User: A histidine on a target loop meets an arginine, a tryptophan and a lysine from a 63-residue minibinder. The target is a GntR family transcriptional regulator from Mesorhizobium.

Target sequence: MMVVGSSSELKPLDKRPTLADRAYLSLRRALTSGHFAPGEKLTIRDVAAMLDISMTPAKEAMSRLIAEKILRSGSQRSAIVPHLNTHEVGDLYLARISLEASITEEAVNRLTEKDVLKLEAMQSEMETASAESDYKLLLRLNERFHLTIYEAAGMPETFDIIRGLWMRLGPHLNIIFSRQAPTRSFPAHIKLLKSIRARDPVAAAAAVRDDLRLGAERMCQMLADAEKEELTAQAGRTRMPR

Starting binder: MKLNEVKNRIVALDADDQGDMIGWAKKQDDGRWKVVAFQDRPDIEVIVPTREAAKAALRELLS

Predicted structure:
Amino acid sequence: MMVVGSSSELKPLDKRPTLADRAYLSLRRALTSGHFAPGEKLTIRDVAAMLDISMTPAKEAMSRLIAEKILRSGSQRSAIVPHLNTHEVGDLYLARISLEASITEEAVNRLTEKDVLKLEAMQSEMETASAESDYKLLLRLNERFHLTIYEAAGMPETFDIIRGLWMRLGPHLNIIFSRQAPTRSFPAHIKLLKSIRARDPVAAAAAVRDDLRLGAERMCQMLADAEKEELTAQAGRTRMPR
Amino acid sequence: MKLNEVKNRIVALDADDQGDMIGWAKKQDDGRWKVVAFQDRPDIEVIVPTREAAKAALRELLS
């Protein structure tokens, strides 16, 4: 983003990645790949040591993640990975349903034939991944499928907000799905692809709402199942190894 | 590739001084190590029994 200002104050910065930019991207990748568990504390010192950088860029990267609500501010020099409960998941999905249905409505008549063929190929790949219980691939393909649609709308402010909401759910998806089978069917995706082929924005938005409602139900069930599994394991033994 | 060991974590960094993270390992509550190697497709994830096995797995998977 370019900001016009005085010659000494609001000039655009160099676009080359800084150490803080690289640290931010590395931490994002660590979070979405499950390196940090929900509820875990991240200190600036540990981040700096892990990424082999000084405390300053580590702090800047962590501050950016806190500003984006991907991390929560902790005690001095720390941040915490949020531990979402079912109410918080419902709240995030309420926001997702509202924004993602609306941006889909804007996207439908802007998707090219090449885009639609790509979406259909991704759906076929998701069906294969599901049949093979490859839940990591399924999650990545599902994210790419949705974001491909939303990006076509040409609404970068809304798109960026949506990506942030997906990032905030990411750490829990990795933990939960490592313990449970992925979905086996895609009825809402089938409706969505049909609506896109028909160039019917209202039907496409309705299909996205259906998909996200199904996703919210699955996430809440997986959170409930994970909590039940933890309580059962504690009841079955006196202490877990550390 | 460079492996940085901090407490019960190992981070694999690309070969330059400001290298990106390309994988990690972390000691689990049961004492085994979870290893994740980043890929363009789904990441490779394995569980190994020791820190030394985790370092070897990262070197093999990220080579």

How are mutations judged?

Reply: Structures and outcomes alike are computed, not measured. Each variant is built on and compared with the current lead, initially the starting binder. Mutated positions are the binder's; their partners are the target's.

User: Lys26 contacts His35 and Glu40, Ala25 grazes His35, and Asp30 has no partner. Does A25K/K26G/D30S improve binding?

Reply: No, predicted binding declines sharply, and no reliable pose emerges. Losing Lys26's salt bridge may contribute.

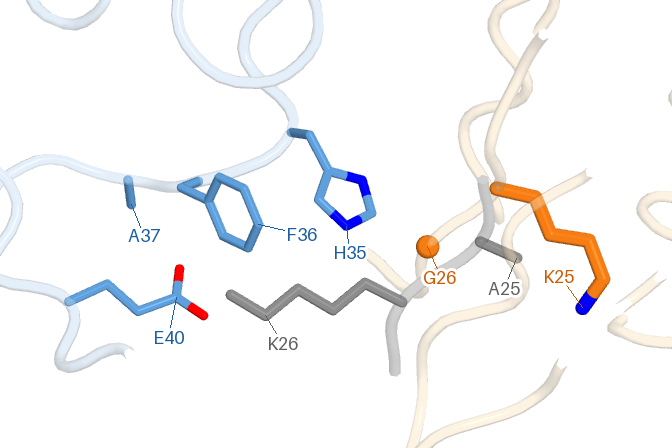
K26G and A25K near target His35 and Glu40, with old side chains gray, new ones orange and target residues blue. These views use one predicted model apiece and draw its polar contacts as dashes; some don't hold up in repeat predictions, and the text doesn't count them.

User: Arg9 contacts His35, Phe36, Glu40 and Met50, Leu13 touches Leu51, and Asp16 is free. True or false: R9W/L13E/D16N would outperform the current lead.

Reply: False, it is predicted to underperform badly, with its placement uncertain. Tryptophan cannot form Arg9's salt bridge, and glutamate probably suits Leu51 poorly.

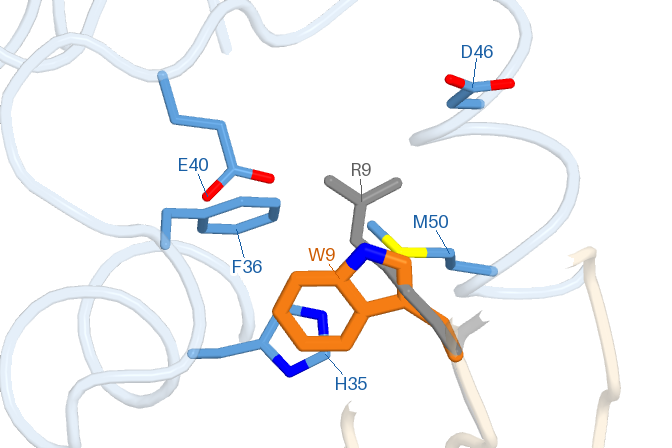
R9W, overlaid on the earlier pose, near target His35, Phe36 and Glu40.

User: Gln18's backbone hydrogen-bonds to Arg22, Phe38 rests against Arg29, and Asp43 pairs with Arg29. Good or bad for binding: Q18P/F38Y/D43E?

Reply: Very good, by prediction, and this becomes the current lead. The longer Glu43 reaches Arg29, Lys136 and Arg140, Tyr38 hydrogen-bonds to Ser33, and Pro18 only brushes the target. The extra salt bridges plausibly help, though no mutation is isolated.

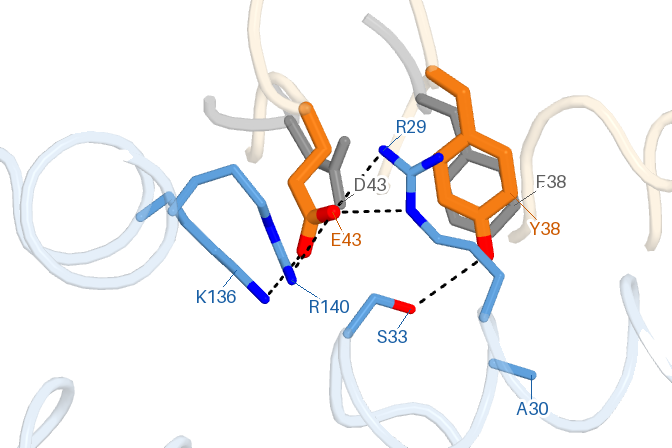
D43E and F38Y near target Arg29, Ser33, Lys136 and Arg140.

User: Lys2 pairs with Asp52, Leu13 touches Leu51, and Asp17 pairs with Arg22. Could K2I/L13A/D17E cost some grip?

Reply: Yes, the modelled grip loosens. Glu17 keeps its salt bridge, but Ile2 and Ala13 lose their partners, which may explain it.

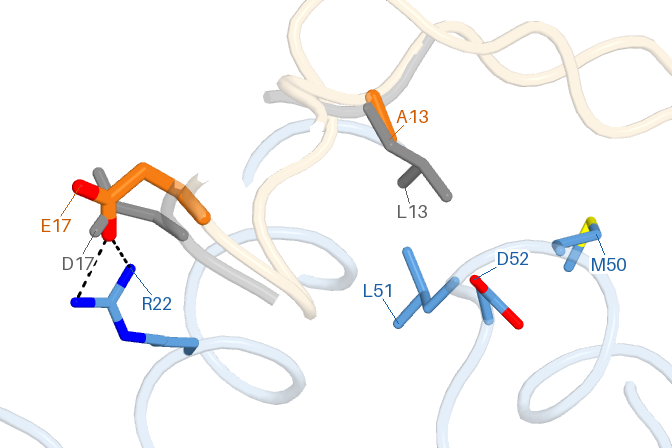
D17E and L13A near target Arg22 and Leu51.

User: Val6 lies against Ala49 and Met50, and Val36 grazes Ser33. What's the likely effect of V6H/V36Y?

Reply: A large predicted loss. Both larger residues touch those same partners, while the binder's Lys7 loses Asp46. The rings may shift the fit, but the contacts explain little.

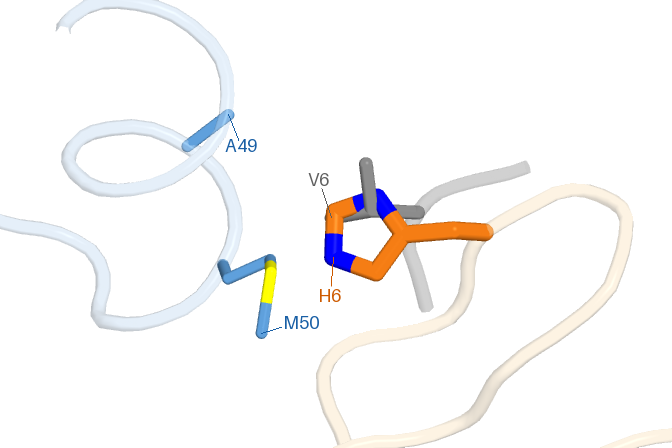
V6H near target Ala49 and Met50.

User: Leu13 touches Leu51, and Glu43 holds three salt bridges. Does L13D/E43S make a weaker binder?

Reply: Yes, much weaker by prediction, with no dependable pose. Serine cannot pair with those positive charges, and aspartate probably mismatches the hydrophobic Leu51.

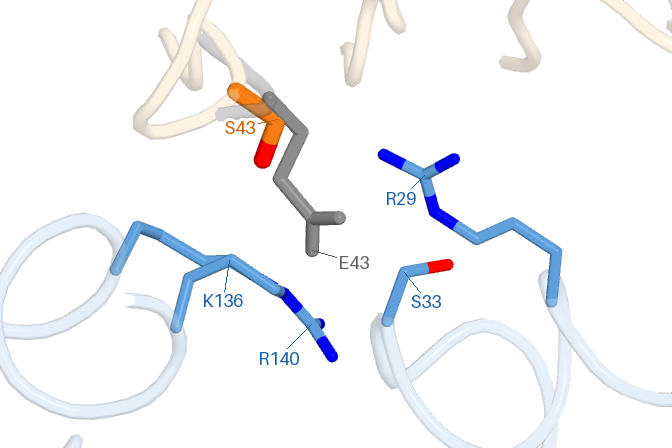
E43S, overlaid on the earlier pose, near target Arg29, Lys136 and Arg140.

User: Asn4 hydrogen-bonds to the backbone of Ala49 and Met50, and Gln39 has no partner. Does N4V/Q39N improve binding?

Reply: Yes, predicted binding improves, making this the current lead. Val4 makes only glancing contact, Asn39 makes none, and the binder's Leu13 now touches Asp52. These contacts don't explain the gain.

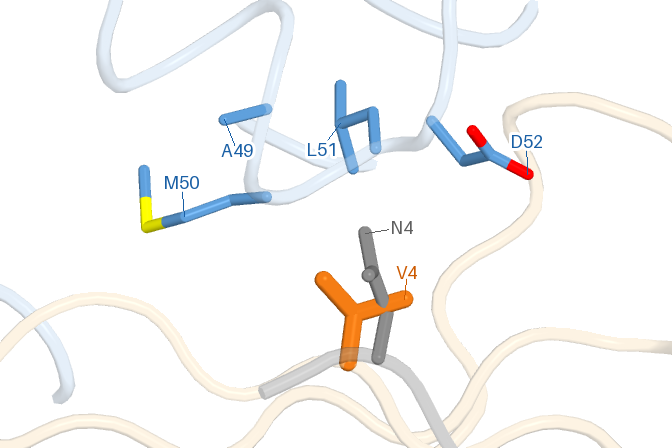
N4V near target Ala49, Met50 and Asp52.

User: Met21 nestles against Ala30 and Leu51, its backbone bonded to Ser26; the binder's Asn8 and Asp40 are free. True or false: N8D/M21Q/D40E would outperform the current lead.

Reply: False, it is expected to fall far short. Gln21 keeps Ser26 but leaves Ala30 and Leu51, likely being too polar for them. The other mutations make no contact.

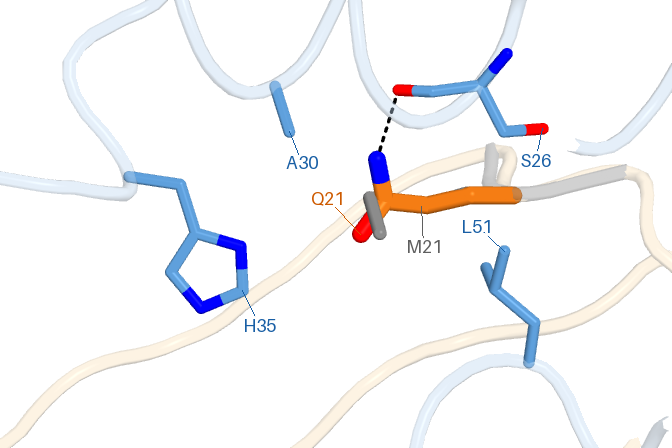
M21Q near target Ser26, Ala30 and Leu51.

User: Ile10 and Glu60 have no partners, while Met21 sits as before. Good or bad: I10V/M21Q/E60R?

Reply: Very bad, the prediction says. Gln21's backbone adds a bond to Arg29, but the hydrophobic contacts vanish again, the likeliest cause. Val10 and Arg60 stay clear of the target.

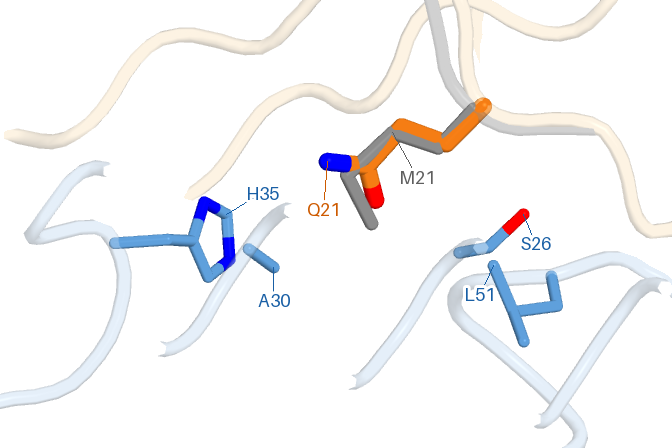
M21Q near target Ala30, His35 and Leu51.

User: Arg9 contacts His35, Phe36 and Glu40, and Met21 covers Ala30 and Leu51. Could R9H/M21Q cost some grip?

Reply: Yes, the computed grip loosens. His9 hydrogen-bonds to His35 and Glu40 without a salt bridge, while Gln21 keeps only Ser26. The drop is smaller than in the earlier M21Q variants, so histidine may be tolerated.

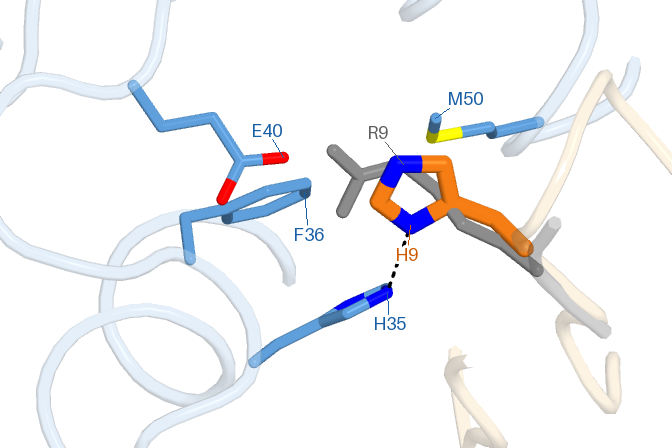
R9H near target His35, Phe36 and Glu40.

User: Met21 has those same partners, and Glu43 pairs with Arg29, Lys136 and Arg140. What's the likely effect of M21Q/E43D?

Reply: A steep predicted loss. Asp43 reaches only Arg29, suggesting that length matters alongside charge, but Gln21 also gives up its packing.

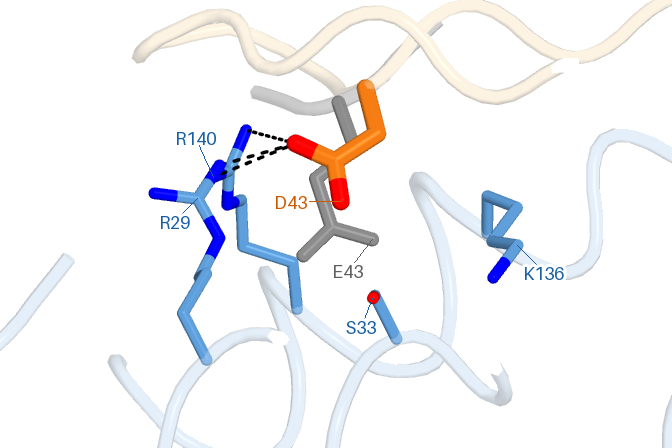
E43D near target Arg29, Lys136 and Arg140.

User: Tyr38 contacts Arg29 and Ser33, and Pro42 leans on Leu137 and Arg140. Does Y38W/P42K make a weaker binder?

Reply: No, predicted binding is about unchanged, and the current lead stays. Trp38 lies against Arg29 and Ser33, perhaps compensating for the lost hydrogen bond. Lys42 has no lasting contact.

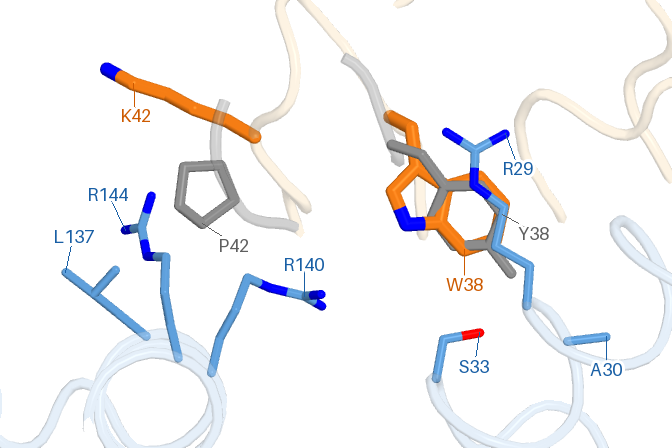
Y38W and P42K near target Arg29, Ser33, Leu137 and Arg140.

User: Pro18 brushes Leu19 and Arg22, and Tyr38 spans Arg29 and Ser33. Does P18N/Y38L improve binding?

Reply: No, modelled binding declines. Asn18 engages Arg22, but the binder's Asp17 loses it. Leu38 keeps Arg29 and misses Ser33, which may take a large ring to reach.

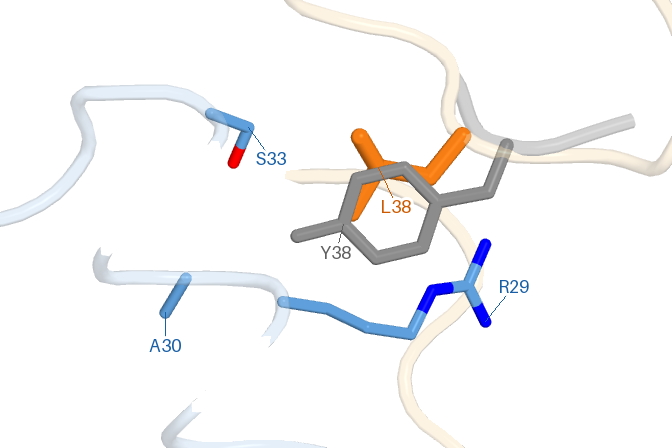
Y38L near target Arg29 and Ser33.

User: Asp17 pairs with Arg22, and Tyr38 has the same two partners. True or false: D17I/Y38A would outperform the current lead.

Reply: False, it is predicted to underperform. Ile17 touches Arg22 without a salt bridge, and Ala38 scarcely reaches Arg29. Either loss could matter.

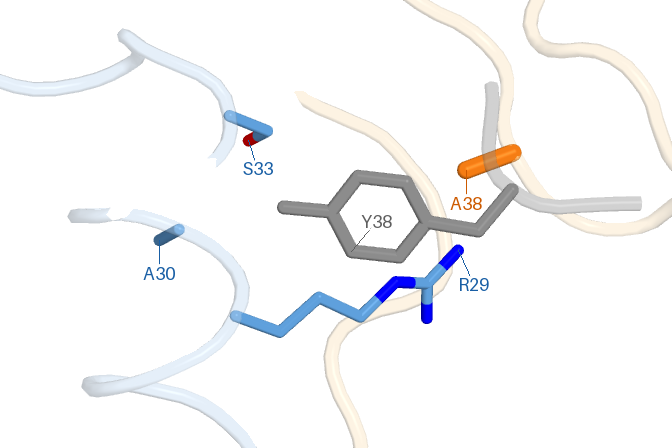
Y38A near target Arg29 and Ser33.

User: Asp20 grazes Ser26, and Pro42 leans on Leu137 and Arg140. Good or bad: D20M/P42G?

Reply: Good, by prediction, and it becomes the current lead. Met20 lies against Arg22, and the binder's Arg41 pairs with Glu125. Gly42's backbone hydrogen-bonds to Arg29, perhaps helped by glycine's flexibility.

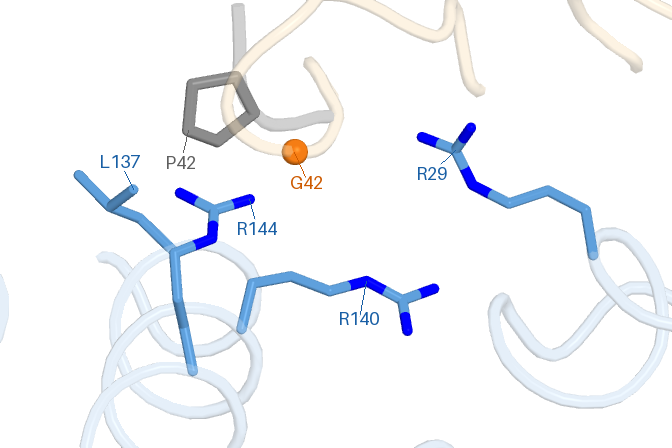
P42G near target Arg29, Leu137 and Arg140.

User: Pro18 brushes Leu19 and Arg22, and Glu43 holds its three salt bridges. Could P18D/E43L cost some grip?

Reply: Yes, the predicted grip loosens greatly. Asp18's backbone bonds to Arg22, while Leu43 touches Lys136 and Arg140 but cannot offset their charge, the likelier problem.

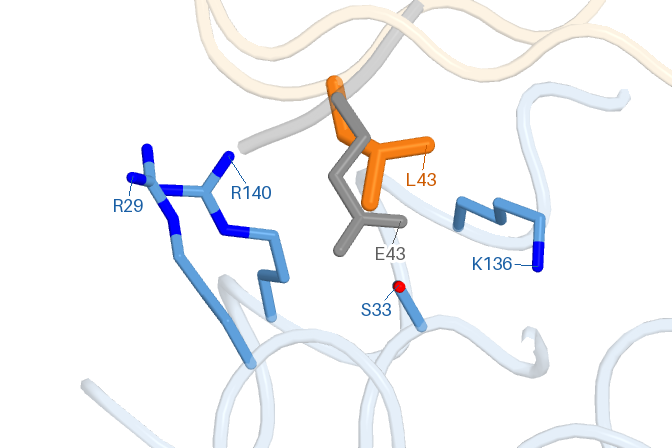
E43L near target Arg29, Lys136 and Arg140.

User: Which design comes out best?

Reply: The one carrying N4V/Q18P/D20M/F38Y/Q39N/P42G/D43E, predicted to bind far better than the start, with a confidently modelled interface.

Final sequence: MKLVEVKNRIVALDADDPGMMIGWAKKQDDGRWKVVAYNDRGEIEVIVPTREAAKAALRELLS

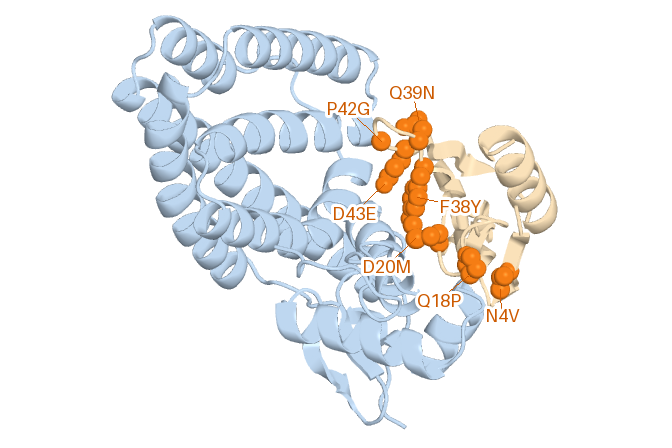
The final complex, with the target pale blue, the binder pale orange and side chains that differ from the start as orange spheres.

User: What does this target want from a binder?

Reply: The predictions favor glutamate at binder position 43, long enough to bridge the target's Arg29, Lys136 and Arg140, and tyrosine or tryptophan at 38, against Arg29 and Ser33. They favor hydrophobic Met21 and Leu13 around the target's Leu51, and compact Val6 against Ala49 and Met50. The binder's Arg9, Trp24 and Lys26 surround His35, with the two basic residues pairing with Glu40.

Every mutation came with others, so individual roles are inferred. Still, the predictions argue against a shorter or uncharged residue at 43, glutamine at 21, an acid at 13, a small or aliphatic residue at 38, and stripping the charges that face the target's Glu40.